# Shaping a minibinder for a Bacillales pathogenicity locus protein

How can a small helical protein grip a surface that mixes bulky tryptophans with charged side chains and loop backbone? It must cover the greasy parts while giving partners to any polar groups it buries. That is the challenge at this site on the Pathogenicity locus protein from Bacillales, whose sequence here may be a single domain.

Target sequence: MSTPKLPLTDDERKHLRHAKVKLIDLKNCSVHELCLIMHVPQERAALLRALALFQNVPSIGPSLAQNLYELGFHSLEQIKSSGESGAQLVERLERLHGVWMDPCVEDVMRLAVHHANHSGSDKQWWDFTTERKQYRAEHGYPVDRPGKAWHE

Starting binder, 89 residues: QPIDEEQLSNVLWVLKNGNLESLMHLVKQLGSRVADILRALLKTGKLDVKAAKQLQKFVKEYRDKLSKEFIKEVEKVIKKFKEKYGVSF

The two are predicted to dock like this:
């Protein structure tokens, strides 16, 4: 379990230090508490808390945590209640950014759905690669999938 | 010697956004092709300082689990990166 990487401003870091809130414990504060502690609007506190929560999941780093937030998720509970599959999540992400993502991004989305439904699992993104390859061999990608690569 | 675009994307993505365990997983899957891909990424300008630092950390931490030949090839890529961009780390 590692400390989350968060895009904190200097003032936000200072306020967290004054309140004696460690970055690893930020996820344990409510959004309201974080607003008060860091002197930030509710949306900023919600973003930082969500990024910290998601980075607690194996294989999910800062970039994927940001992607999950962009899809509208603030917690694994919301991912679970959405009923969306990992395939649906990556397809939404590709439409949002206008690029096709690396195939392991879908593996990580499948991982996120798995951990939302099975707390305490030790699975990693590569545990979903076979499932993803089989799914895409059978069903392909949406006809309107972006043609531009994420690395262009 | 064709480079598989999916494999190139995979190595680059994990190098930029993944962790060292993910890199080791790719090395187990692709073997020496990882070195070929790294050379292609360097040649096309897709490696940045963050990626190069991640590679250096990887060969240091996984030295006992990687072949000497692979380590040598990755160290060559890191050296060429430093020379190309005039940086040290």
């Amino acid at each position: 379990m590692s400390t989350p990487k968060l895009p904190l401003t200097d003032d936000e870091r200072k306020h967290l230090r004054h309140a004696k809130v460690k970055l690893i414990d930020l996820k344990n504060c409510s959004v309201h508490e974080l607003c008060l502690i860091m002197h930030v609007p509710q949306e900023r506190a919600a973003l930082l808390r969500a990024l910290a929560l998601f980075q607690n999941v194996p294989s999910i780093g800062p970039s994927l945590a940001q992607n999950l937030y962009e899809l509208g998720f603030h917690s694994l509970e919301q991912i679970k209640s959405s009923g969306e599959s990992g395939a649906q999540l990556v397809e939404r992400l590709e439409r949002l950014h206008g690029v096709w993502m690396d195939p392991c991004v879908e593996d990580v989305m499948r991982l996120a759905v798995h951990h939302a439904n099975h707390s305490g699992s030790d699975k990693q993104w590569w545990d979903f690669t076979t499932e993803r390859k089989q799914y895409r061999a059978e069903h392909g990608y949406p006809v309107d999938r972006p043609g531009k690569a994420w690395h262009e | 010697q064709p480079i598989d675009e999916e494999q190139l994307s995979n190595v680059l993505w994990v190098l930029k956004n993944g962790n060292l365990e993910s890199l080791m997983h790719l090395v187990k899957q692709l073997g020496s092709r990882v070195a070929d891909i790294l050379r292609a990424l360097l040649k096309t300008g897709k490696l940045d300082v963050k990626a190069a630092k991640q590679l250096q950390k990887f060969v240091k931490e996984y030295r006992d689990k990687l072949s000497k030949e692979f380590i040598k090839e990755v160290e060559k890529v890191i050296k060429k990166f430093k020379e190309k961009y005039g940086v040290s780390f």

All structures and binding outcomes here come from computer prediction, not measurement. Each round mutates the parent, meaning the best binder so far, and is compared with it.

## Helices 1 and 2 against the target

Problem 1. Binder W13 packs against target L64, D102, C104, V105 and W150. Binder E21 rests on target W126, and S22 packs against and hydrogen-bonds to target W125. What do W13F, E21D and S22F do together?

Solution. Predicted affinity is far lower, and the binder cannot be placed reliably. A smaller ring at 13 and a lost hydroxyl at 22 are plausible causes, but their effects cannot be separated.

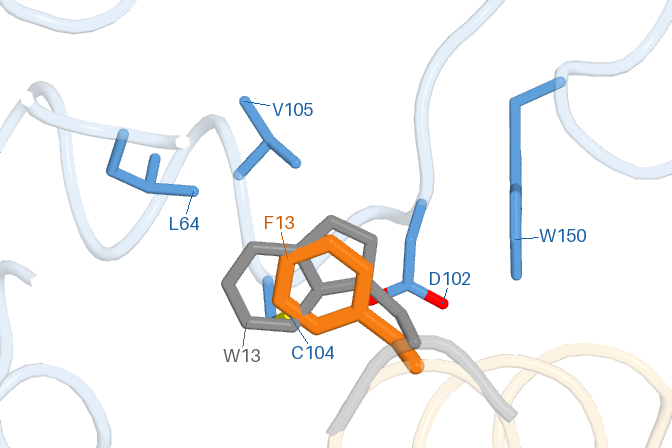
W13F beside target L64, D102, C104, V105 and W150, with the old side chain gray, the new one orange and target residues blue. Dashes in these pictures mark polar contacts in a single prediction; the text follows the consensus of the predictions, so the two can differ.

Problem 2. Binder E6 packs against target P103 and forms a salt bridge with R132. How does E6K fare?

Solution. It is predicted to impair binding severely. The lysine only grazes target D102 and P103. Reversing the charge probably turns attraction to R132 into repulsion.

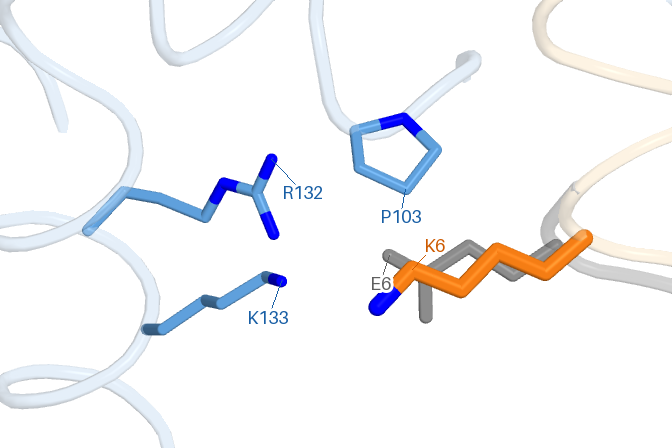
E6K with target P103, R132 and K133.

Problem 3. Binder N10 hydrogen-bonds to target D102 through both backbone and side chain, K16 brushes target W150, and V74 has no lasting target contact. What follows from N10T, K16Y and V74I?

Solution. Predicted binding is essentially unchanged, and the parent stays. T10 keeps both bonds and adds packing on target C104, while Y16 and I74 make no stable contact. Binder H25 loses its packing on target W125, so gains and losses may cancel.

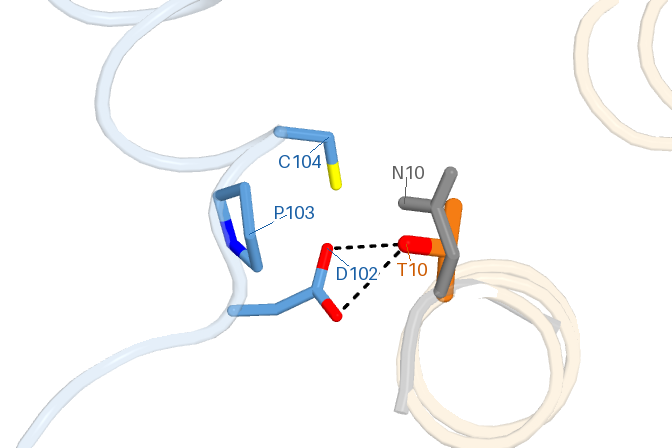
N10T with target D102, P103 and C104.

Problem 4. Binder L26 only skims target W125. What does L26M do?

Solution. The mutation is computed to be unfavorable. Methionine makes no persistent target contact, though losing so faint a touch hardly explains the result.

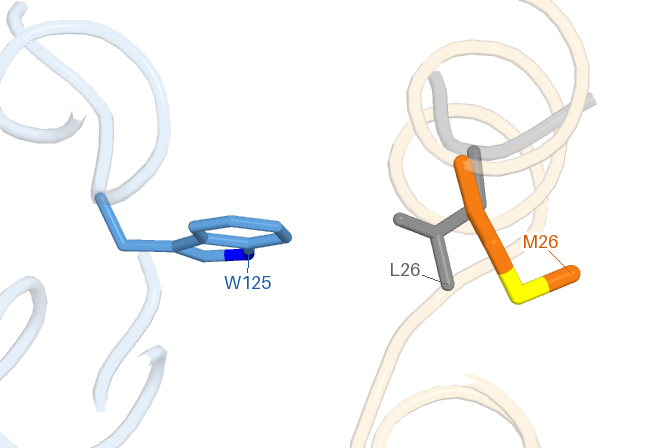
L26M with target W125.

Problem 5. Binder W13 lies among target L64, D102, C104, V105 and W150. What happens with W13N alone?

Solution. Predicted binding is much weaker, and no dependable pose emerges. A short polar amide probably cannot cover this largely nonpolar patch.

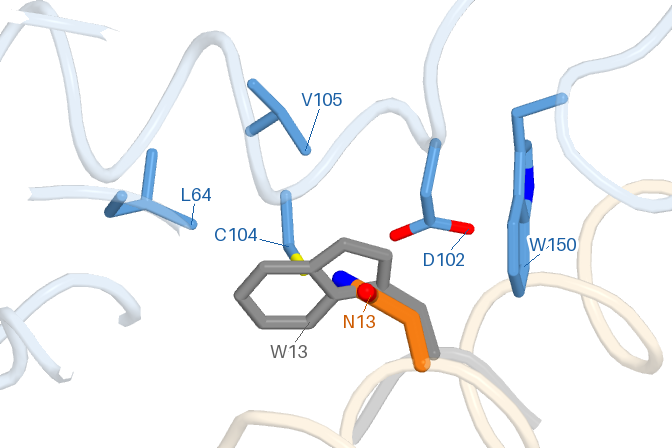
W13N overlaid on the parent's pose, with target L64, D102, C104, V105 and W150.

Problem 6. Binder N17 packs against and hydrogen-bonds to target S63, E21 rests on target W126, and L26 skims W125. What is the effect of N17E, E21N and L26Y?

Solution. The set is expected to hurt badly. E17 keeps the S63 contacts and Y26 packs on W125, but N21 only brushes target Q124 and W126. Binder N19 gains a bond to target S59's backbone, while binder N10 and K46 each lose one, to D102 and H151 respectively. Binder H25 leaves W125, and binder K57 nears the like-charged target K5. These scattered changes suggest a shifted fit.

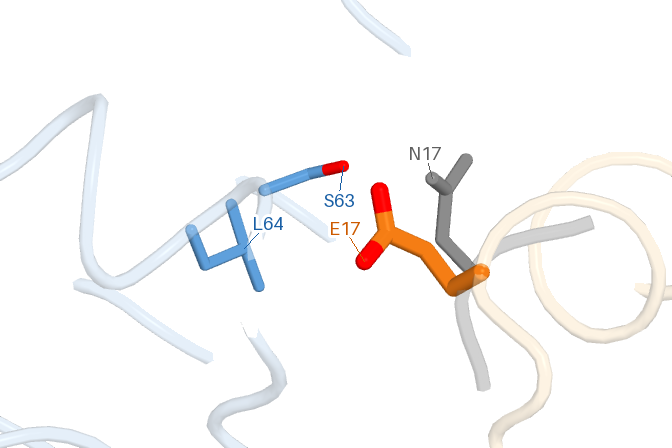
N17E with target S63 and L64.

## The ends of helix 1 and their neighbors

Problem 7. Binder E6 contacts target P103 and R132, while N17 contacts target S63. How do E6A and N17D fare?

Solution. Predicted affinity is lower. A6 just grazes target D102, whereas D17 packs on target G61 and S63 and bonds to the backbone of S63 and L64. Binder N19 gains packing on target S59, E21 leaves W126, and binder K57 approaches target K5. The lost salt bridge may outweigh the new bonds.

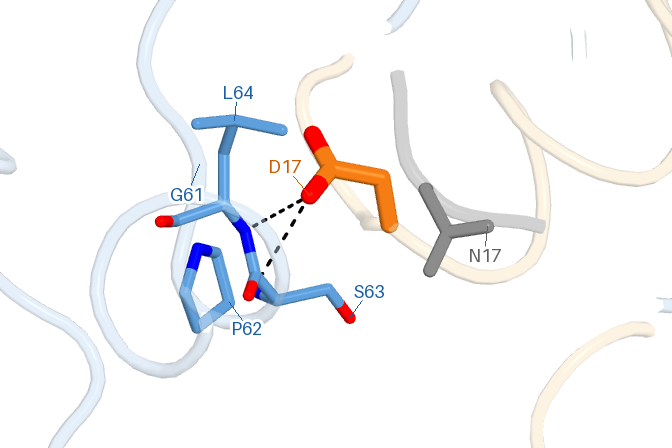
N17D with target G61, P62, S63 and L64.

Problem 8. What does E6P do, given that binder E6 touches target P103 and pairs with R132?

Solution. It is predicted to impair binding. Proline makes only glancing contact with target D102. It often suits a helix's first turn, but probably lacks the reach and charge useful here.

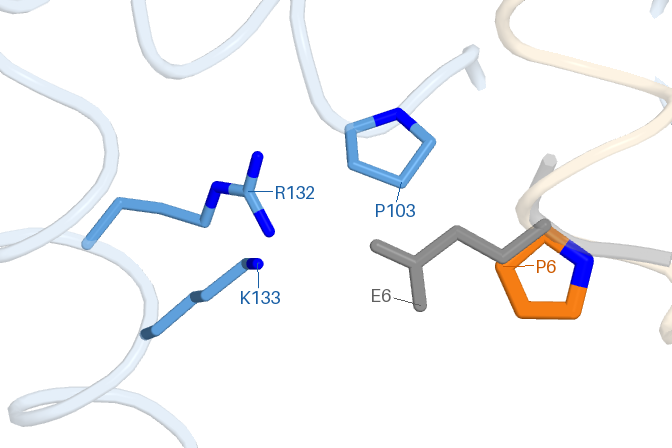
E6P with target P103, R132 and K133.

Problem 9. Binder S9 packs on target W100 and hydrogen-bonds to D102 and W150, while binder E21 rests on target W126. What comes of S9D with E21Q?

Solution. The pair is computed to be strongly unfavorable, and the binder's placement becomes uncertain. An aspartate beside target D102 would crowd two negative charges together, although E21Q may also contribute.

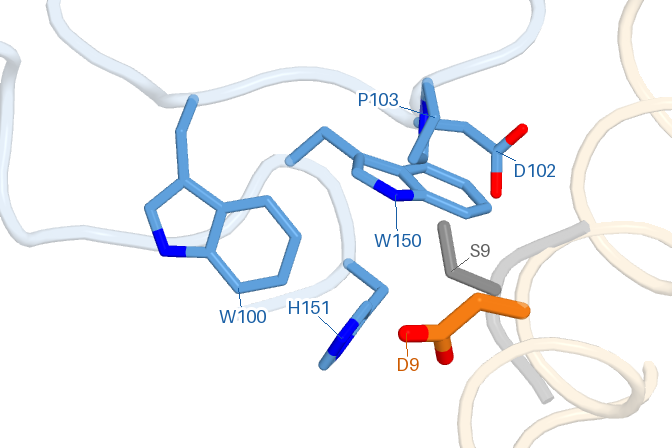
S9D with target W100, D102, P103, W150 and H151.

Problem 10. Binder L12 packs on target W150 and H151, W13 covers the patch around target V105, and N17 bonds to target S63. What do L12V, W13L and N17K do?

Solution. Predicted affinity falls sharply, with no trustworthy pose. Shrinking two neighboring nonpolar side chains may leave gaps, and lysine may suit the S63 region poorly. None is tested alone.

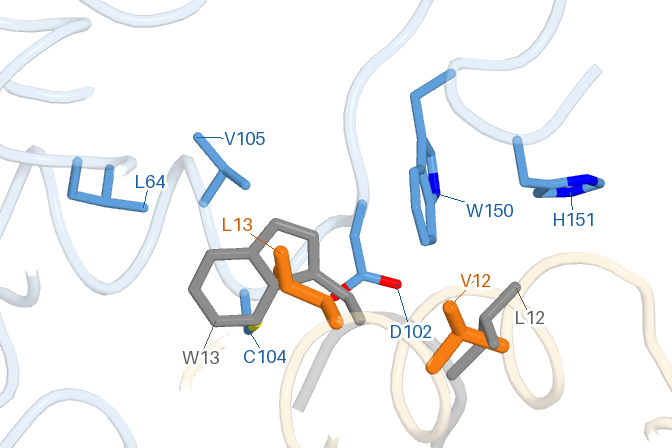
W13L and L12V overlaid on the parent's pose, with target L64, D102, C104, V105, W150 and H151.

Problem 11. With binder E6 against target P103 and R132, how does E6H compare?

Solution. Predicted binding is weaker. Histidine packs on target W100 and P103 but forms no salt bridge, and binder H25 leaves target W125. Packing apparently does not replace the negative charge.

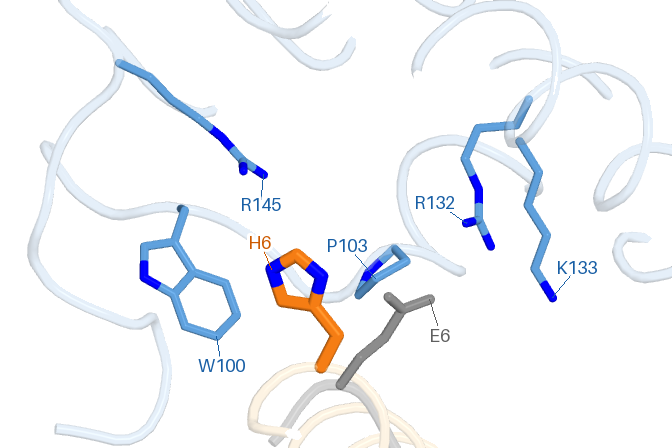
E6H with target W100, P103, R132, K133 and R145.

Problem 12. Binder L12 packs on target W150 and H151, and K46 hydrogen-bonds to H151's backbone and side chain. What about L12M with K46R?

Solution. These are expected to hurt. M12 keeps both packing partners, but R46 hardly reaches H151. Binder H25 trades packing on target W125 for a bond to W126. The lost H151 bonds are the likeliest cause, since arginine shares lysine's charge but not its shape.

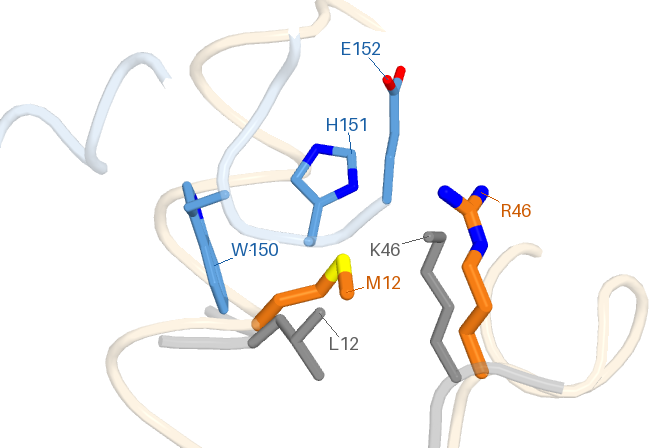
L12M and K46R with target W150, H151 and E152.

## The middle of helix 1 and the turn into helix 2

Problem 13. Binder N10 bonds twice to target D102, and E21 rests on target W126. What do N10H and E21K do?

Solution. Predicted affinity is far lower. Yet H10 keeps both bonds and adds packing on target P103 and C104, and K21 still touches W126. Binder E5 nears the like-charged target E152, and binder H25 leaves target W125, but the contacts do not clearly explain so large a drop.

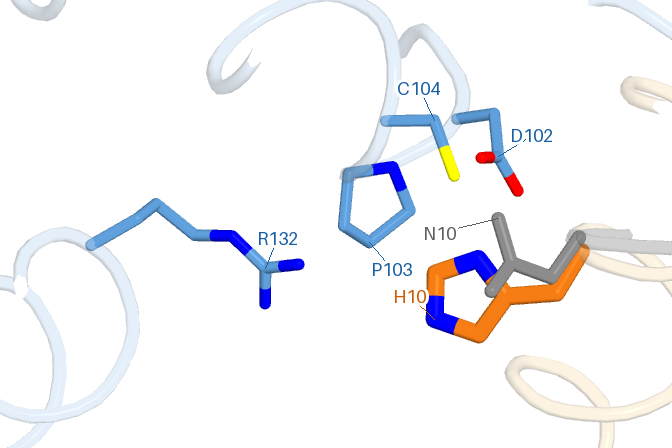
N10H with target D102, P103, C104 and R132.

Problem 14. Binder V14 lightly touches target C104 and W125, and K16 brushes target W150. How do V14I and K16Q fare?

Solution. They are predicted to improve binding, and this design becomes the parent. I14 packs on both C104 and W125, while Q16 still only brushes W150. Isoleucine's extra carbon probably fills a gap, though removing the lysine's charge may also matter.

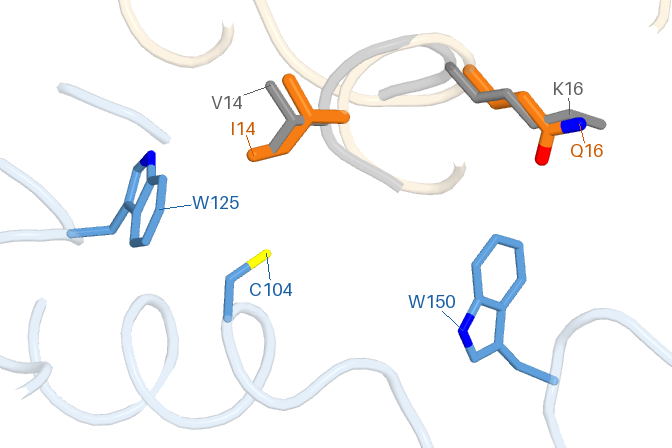
V14I and K16Q with target C104, W125 and W150.

Problem 15. In this parent, binder N10 bonds to target D102 only through its own backbone. What does N10T do alone?

Solution. Predicted affinity is higher, so T10 is carried forward. It keeps the backbone bond, adds a side-chain bond to D102 and packs on target D102 and C104, although binder E5 leaves target W100. Threonine's hydroxyl and methyl seem to suit this mixed surface. In round 3, the accompanying mutations or the different parent may have hidden the benefit.

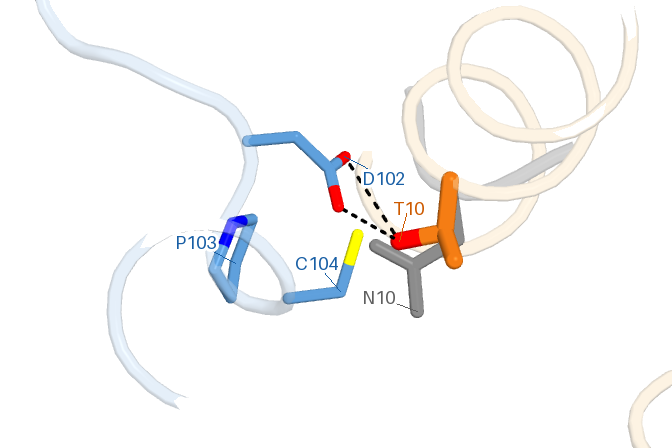
N10T with target D102, P103 and C104.

Problem 16. Binder W13 packs on target L64, D102, C104, V105 and W150, N17 contacts target S63, and L20 has no lasting target contact. What results from W13M, N17D and L20D?

Solution. The combination is computed to be favorable and is kept. M13 retains all of tryptophan's partners except L64. D17 packs on target G61, S63 and L64 and bonds to the backbone of each, while D20 forms a salt bridge with target K5. Binder G18 and N19 gain contacts with target K5, S59 and I60, as binder E21 and S22 lose packing on W126 and W125.

Aspartate probably caps the backbone NH groups at the start of the target helix, and flexible methionine may fit where the phenylalanine and leucine variants did not. No mutation earns the credit alone.

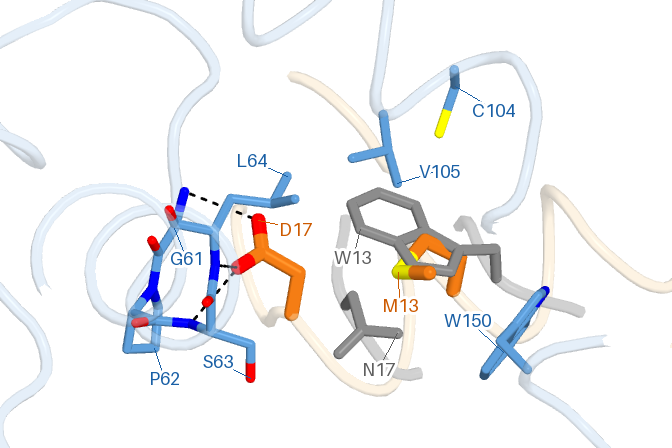
W13M and N17D with target G61, P62, S63, L64, C104, V105 and W150.

## The whole interface

The best design carries N10T, W13M, V14I, K16Q, N17D and L20D. Its predicted binding is far stronger than the starting binder's, and its interface is modelled with confidence.

Final binder: QPIDEEQLSTVLMILQDGNDESLMHLVKQLGSRVADILRALLKTGKLDVKAAKQLQKFVKEYRDKLSKEFIKEVEKVIKKFKEKYGVSF

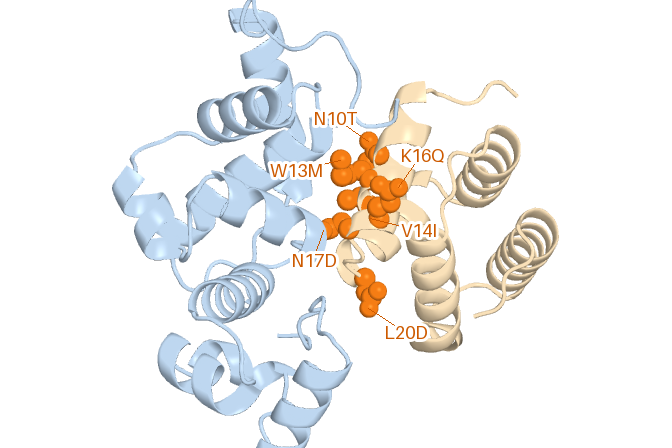
The final complex, with the target pale blue, the binder pale orange and side chains that differ from the start as orange spheres.

The predictions favor a nonpolar center on helix 1: leucine at binder position 12 against target W150, methionine or tryptophan at 13 over C104, V105 and W150, and isoleucine at 14 against C104 and W125. Beside it, small hydroxyl side chains at 9 and 10 bond to target D102.

At the edges, they favor aspartate at 17 facing the target's G61, S63 and L64 backbone, and aspartate at 20 near target K5, both adopted alongside M13. Binder S22 and K46 supply hydrogen bonds to target W125 and H151. Glutamate at 6 outperforms every replacement tried, although the final model shows only its P103 packing, without the R132 salt bridge.

The predictions argue most clearly against lysine at 6 and a small polar residue at 13. On less direct evidence, they also discourage an acid at 9 and arginine at 46.